# Side-chain changes in a nanobody against a sigma-70 region 4 domain protein

The target is an RNA polymerase sigma-70 region 4 domain-containing protein: MANQGASGVENADLPRTEWERLIDEWIFNERDRGILKRRLLDGITFERLAEEFDLSERHVKNIVYKGTDKIFKHI

The starting binder is a 114-residue nanobody (VHH): QVQLVESGGGLVQAEGSLRLSCLVSGDIDFFDLAGWYRQAPGKQREFVARIFALGTTEYADSVRGRFTISKDNSKKTLYLQMGSLQPEDTAVYYCRLRLIKSYWGQGTQVTVSS

In silico complex, binder last:
Amino acid sequence: MANQGASGVENADLPRTEWERLIDEWIFNERDRGILKRRLLDGITFERLAEEFDLSERHVKNIVYKGTDKIFKHI
Amino acid sequence: QVQLVESGGGLVQAEGSLRLSCLVSGDIDFFDLAGWYRQAPGKQREFVARIFALGTTEYADSVRGRFTISKDNSKKTLYLQMGSLQPEDTAVYYCRLRLIKSYWGQGTQVTVSS
């Protein structure tokens, strides 16, 4: 099976608890963990997250993009 | 609900080019990990290309240097520019958007004749 080299993860969705574990394992800042969990697990928009965490949308996007890319490189 | 619709497939001669598009619609405002996969008759679906949120790209070895993935977040569209096409590139091409759940398009047929 010549693809990304990921075990079964590339082709199958992980359960919510596995995503929570990955976020907790690779994202050390508690605020950033909260933002990522709300974005990735609950589908909250960047605009809403900016309001909830009192950050600019640009700052929220940066946190999410860096965090998501980091998590995806370890699966 | 989120829908992905591929377009741009068709019949092309070897060494030709095609540009695939994937329009994302629905209640989603961003791509985190987006990519293209393909499935030829009798084969398993295989990875072609992906683009990460910050713009980093990855390609299968078989297409590196010939294909280019890109996206336009404002148009909610993912692209695959395919050049130097060969008969072995013949397949149904699928776009994929991955958050916690994967969303797949219905596929677009690419047929490369010699």

Residues are numbered sequentially along each chain, without an antibody numbering scheme. Every structure and outcome here reflects a prediction model's view of the interface, not a lab measurement.

The site is largely helical. The target offers hydrophobic side chains (W19, L40, L41, F46, Y65, F72) among charged ones (R39, K66, D69, K73), plus an N-terminal loop carrying E10 and D13. At the start, the binder's CDR1 meets target R39, F46, Y65 and F72, CDR2 lies along the helix from Y65 to F72, and CDR3 reaches the loop, W19, L40, L41 and F72. Each variant is made from, and compared with, the best design so far, called the current lead.

## F30W

Binder F30, in CDR1, rests against target F46 and Y65. The predicted effect of F30W on binding is neutral, so the starting design stays. The tryptophan finds no stable partner, the pose shifts, and binder F52 picks up target K73. That gain may offset the lost aromatic packing.

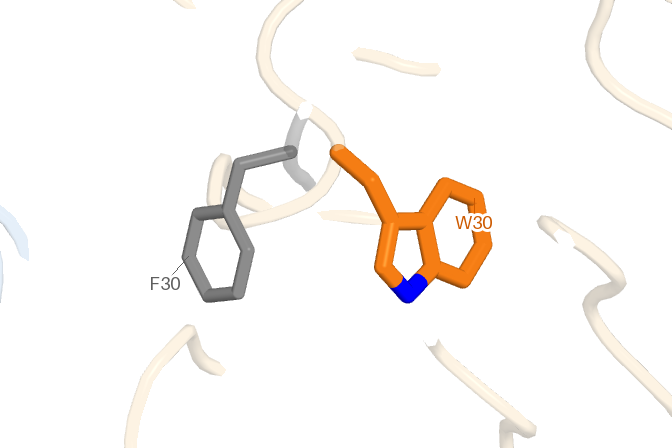
F30W, with the old binder laid onto the new pose, the old side chain gray and the new one orange; target residues, blue in close-ups, are too distant to be drawn here. In every panel, a dashed line is a polar contact in that particular model; a bond that most other predictions lack is treated as absent in the text.

## D29W

Next is D29W, at a CDR1 aspartate that forms a salt bridge with target R39. Predicted binding is diminished, and the change is dropped. The model cannot place this binder reliably. Losing the charge pair and adding a bulky ring are both plausible causes.

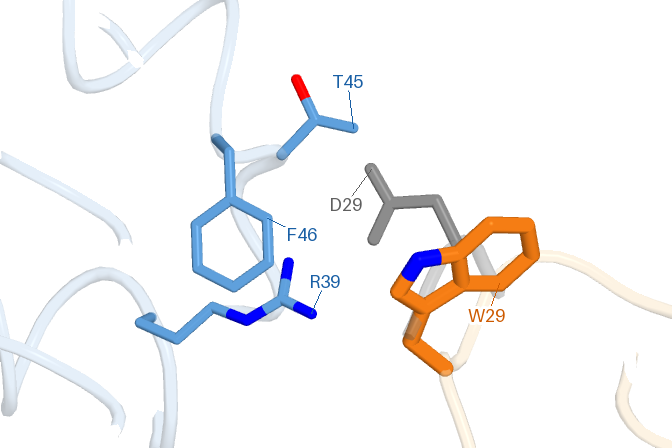
D29W laid onto the earlier design's pose, with target R39, T45 and F46.

## L33W+R96E

Binder L33 in CDR1 sits against target F72, while R96 in CDR3 grazes target E10, N11 and A12. With L33W+R96E, expected affinity is lower than the current lead's. No dependable binding geometry emerges. Tryptophan might crowd F72, or glutamate might be repelled by the acidic loop, but the two effects cannot be separated.

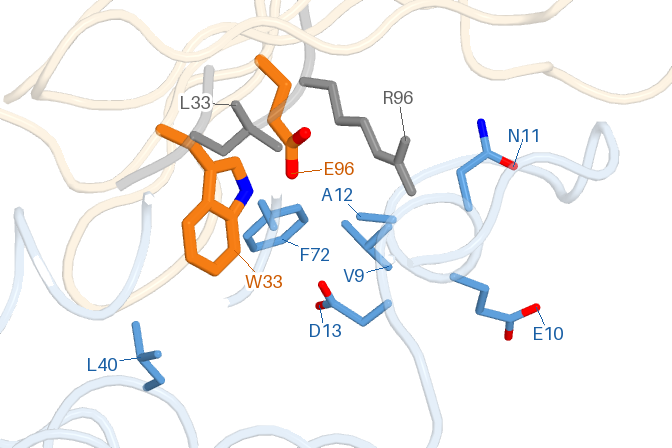
R96E and L33W, with target V9 through D13, L40 and F72.

## D29S+F30V+R50Y

Binder D29 pairs with target R39, F30 leans on target F46 and Y65, and R50 in CDR2 has no consistent partner. The modelled effect of D29S+F30V+R50Y on binding is negative, leaving the starting design in front. The docking becomes uncertain, perhaps because CDR1 gives up a charge and an aromatic surface at once, though R50Y may contribute.

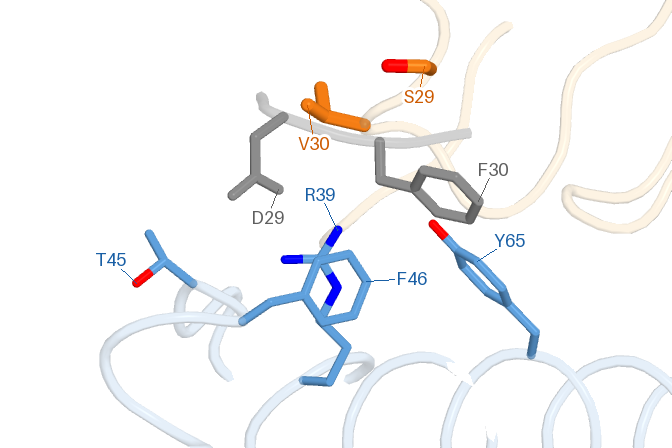
F30V and D29S, with target R39, T45, F46 and Y65.

## D32L

D32L replaces a CDR1 aspartate that only brushes target L40, V64 and T68. Predicted binding is greatly enhanced, and this variant becomes the current lead.

The leucine makes no persistent target contact in this model, so direct packing does not explain the gain. One inference is that a carboxylate is costly beside this mostly nonpolar patch, where it would shed water without finding a countercharge.

Other contacts differ in the new lead. Binder D29 now lies against target F46 and Y65, and binder R50 forms a salt bridge with target E10.

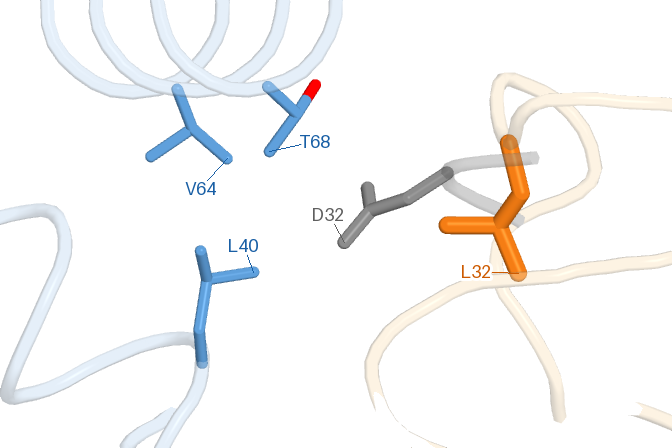
D32L, with target L40, V64 and T68.

## F31M+F52L+K101R

Binder F31 in CDR1 has no regular contact, F52 in CDR2 covers target D69, F72 and K73, and K101 in CDR3 skims target D13. Computed affinity for F31M+F52L+K101R is lower, so it is set aside.

Each new residue repeats its predecessor's contact pattern, and binder R50 even adds a hydrogen bond to the backbone of target F72. The contacts therefore leave the loss unexplained, although leucine may cover the helix less fully than a flat ring.

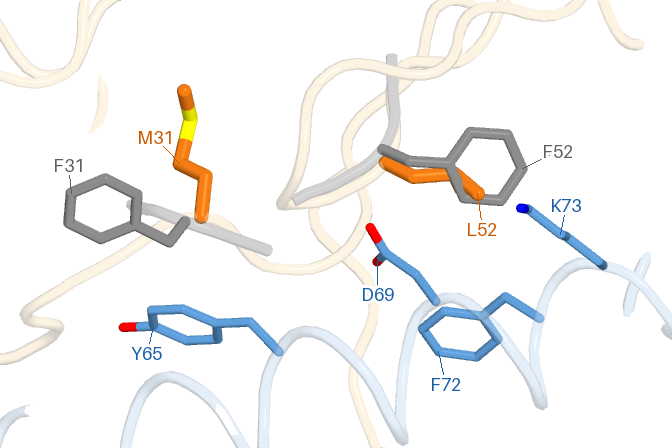
F52L and F31M, with target Y65, D69, F72 and K73.

## R50F+I100V

Binder R50 pairs with target E10, and I100 in CDR3 nestles against target W19, L40 and L41. The predicted effect of R50F+I100V on binding is strongly negative, and the lead stands. F50 has no lasting contact, while V100 keeps W19 and L40 but loses L41. The lost salt bridge looks like the larger chemical disruption, but neither change is isolated.

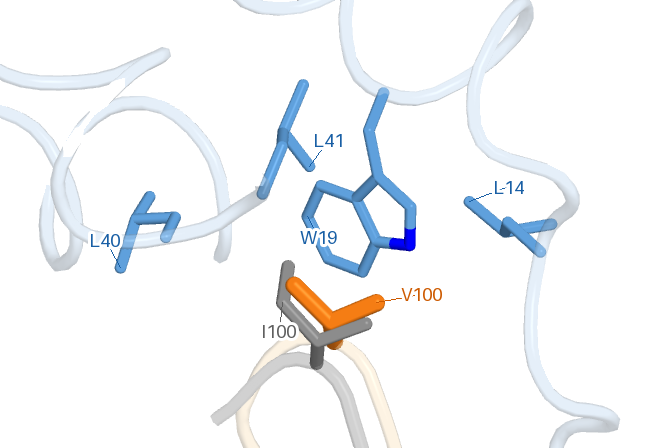
I100V, with target L14, W19, L40 and L41.

## D29E+R98Y

Here the changes fall on binder D29, which contacts target F46 and hydrogen-bonds to Y65, and on R98 in CDR3, which lies against target F72. Modelled binding is diminished, and neither is kept.

The pose shifts, with E29 touching F46 and forming a salt bridge to target R39, and Y98 contacting target E10 and F72. These look reasonable individually, so the cost may lie in the altered overall fit.

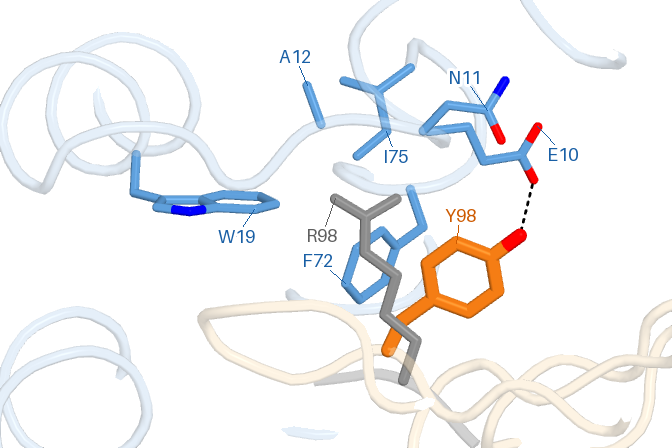
R98Y, with target E10, N11, A12, W19, F72 and I75.

## L54G

Binder L54 in CDR2 rests on target Y65 and K66, and its backbone hydrogen-bonds to target D69. Expected affinity with L54G is far lower, so leucine stays. The model no longer settles on a placement. Glycine removes the packing side chain and probably loosens the backbone that faces D69.

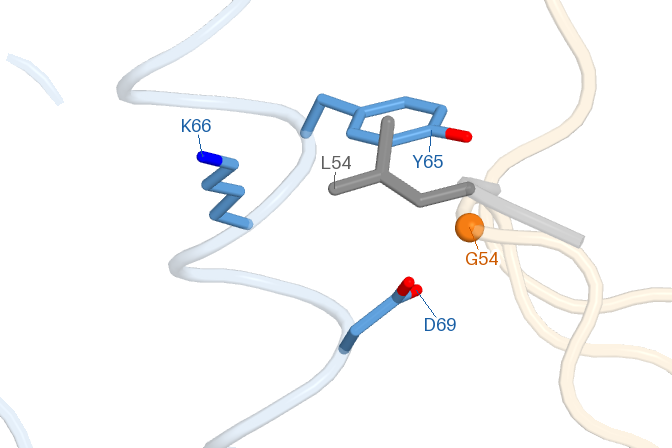
L54G, with target Y65, K66 and D69.

## D29R+L99R

Binder D29 contacts target F46 and Y65, while L99 in CDR3 just reaches target W19, L40 and F72. The computed effect of D29R+L99R on binding is strongly negative, and the pair is discarded. R29 holds no contact, and R99 brings its positive charge near target R39. Repulsion and the lost aspartate contacts are both likely contributors.

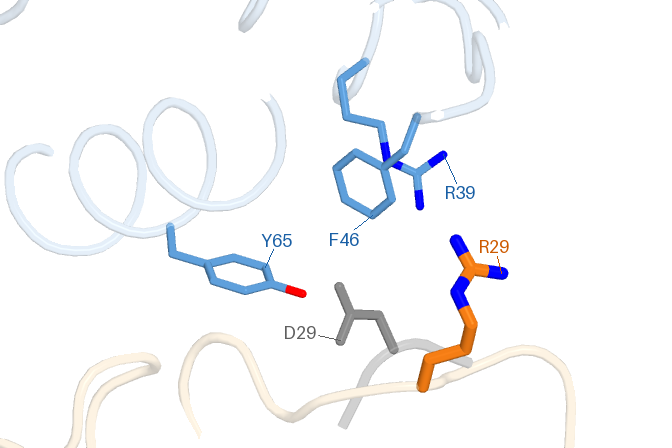
D29R, with target R39, F46 and Y65.

## R50Y+S102Y

This variant puts tyrosines at binder R50, the partner of target E10, and at S102 in CDR3, now only marginally in touch with target D13. Predicted binding is sharply diminished, leaving the lead unchanged. There is no trustworthy pose to inspect. The salt bridge is necessarily gone, and a large ring at 102 might also crowd the target's loop.

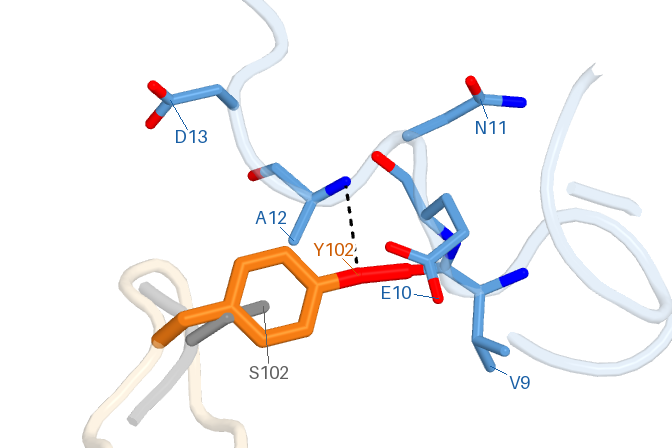
S102Y, with target V9, E10, N11, A12 and D13.

## L54N+K101V

Binder L54 engages target Y65, K66 and D69, whereas K101 only skirts target D13. Modelled affinity for L54N+K101V is far lower, and it is not carried forward. The binder's placement is again unresolved. Together with L54G, this suggests that position 54 needs hydrophobic bulk, though K101V could share the blame.

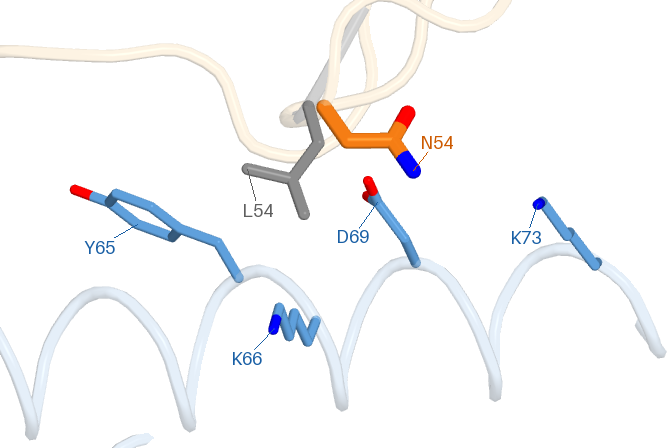
L54N laid onto the earlier design's pose, with target Y65, K66, D69 and K73.

## K101R

Binder K101, with its faint contact to target D13, now changes alone. The predicted effect of K101R on binding is neutral, and lysine stays. Arginine keeps the charge and the same glancing contact. This points to F31M, F52L or the combination as the cause of that earlier triple variant's loss.

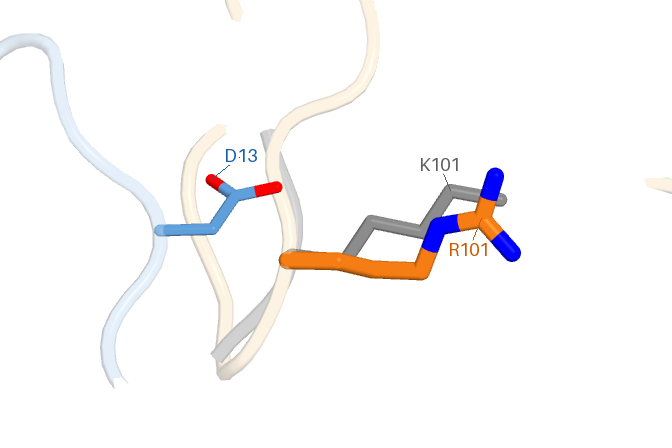
K101R, with target D13.

## T56S+L99N

T56S+L99N alters two peripheral residues: binder T56 in CDR2 grazes target K73, and L99 brushes target W19, L40 and F72. Computed binding is enhanced, and both changes join D32L in the current lead.

S56 still grazes K73, N99 lightly touches W19 and F72, and binder I100 loses its packing with target L41. These contacts do not account for the improvement, and neither change can be credited alone.

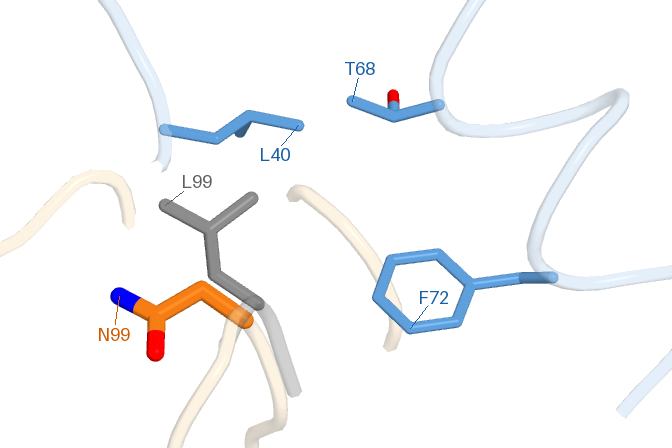
L99N, with target L40, T68 and F72.

## F30L+A34L+I100V

In the current lead, binder F30 and A34 in CDR1 have no stable target contact, and I100 sits against target W19 and L40. Predicted affinity for F30L+A34L+I100V is far higher, and all three changes are carried forward.

L30 now packs against target R39 and F46, and binder L32 gains target F72. L34 stays off the interface, while V100 retains W19 and L40. A better-seated CDR1 is a plausible reason, although the credit belongs to the set. Valine's presence here also suggests that R50F drove the loss with R50F+I100V, albeit in a different background.

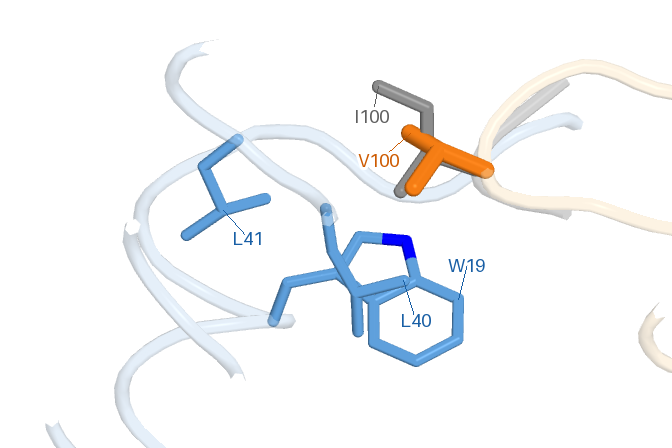
I100V, with target W19, L40 and L41.

## L30I

Binder L30 lies against target R39 and F46. The modelled effect of L30I on binding is neutral, so leucine is retained. Isoleucine keeps both partners and adds target Y65. Either aliphatic shape appears to fit, and the extra contact brings no evident benefit.

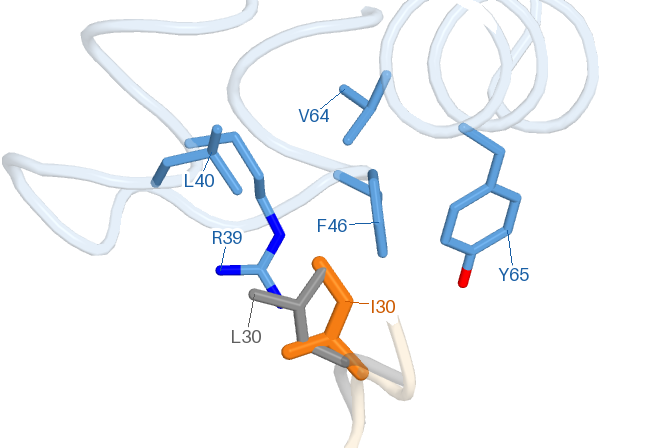
L30I, with target R39, L40, F46, V64 and Y65.

## F31L+A53G+V100L

Binder F31 skims target Y65, A53 in CDR2 rests on Y65 with a backbone hydrogen bond to target D69, and V100 contacts target W19 and L40. Predicted binding is diminished by F31L+A53G+V100L, and the lead holds.

G53 keeps the hydrogen bond but loses Y65, while L31 and L100 keep their predecessors' contacts. Elsewhere, binder L30 gains target Y65 and binder K101 packs against target D13. The missing methyl group and added flexibility at 53 are reasonable suspects, but the other changes cannot be excluded.

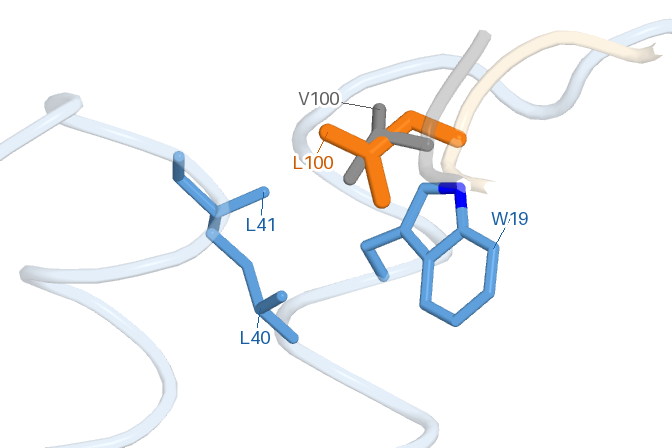
V100L, with target W19, L40 and L41.

## The best design and what the predictions favor

The best design carries F30L+D32L+A34L+T56S+L99N+I100V. It has a confidently modelled interface and is predicted to bind far better than the start.

Its sequence is: QVQLVESGGGLVQAEGSLRLSCLVSGDIDLFLLLGWYRQAPGKQREFVARIFALGSTEYADSVRGRFTISKDNSKKTLYLQMGSLQPEDTAVYYCRLRNVKSYWGQGTQVTVSS

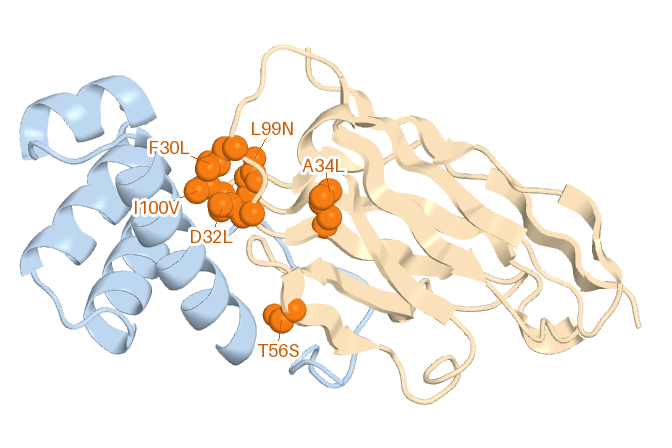
The whole final complex, with the target pale blue, the binder pale orange and side chains that differ from the start as orange spheres.

In CDR1, the predictions favor medium-sized aliphatic side chains. The clearest single gain is leucine in place of aspartate at binder position 32, which ends up against target Y65, T68 and F72. Leucine or isoleucine at 30 covers target R39 and F46, and L33 meets target F72. Aspartate is favored at 29, where it finishes paired with target R39.

In CDR2, they favor F52, A53 and especially L54 along the target helix, with the backbones of 53 and 54 hydrogen-bonding to target D69 and S56 to target K73. Binder R50 ends up against target A2, and every variant replacing it fares worse, though none changes it alone.

In CDR3, they favor R98 against target F72, valine or isoleucine at 100 against target W19 and L40, and a small polar S102 hydrogen-bonding to target D13. The target's N-terminal loop also meets untested binder positions: R45 and W104 at E10, F47 at Q4, and E58 at A2.

The predictions argue against glycine at 54 and tryptophan at 29. On weaker evidence from combined changes, they also disfavor asparagine at 54, glycine at 53, aromatics at 50, and arginine at 29 or 99, near the target's own R39.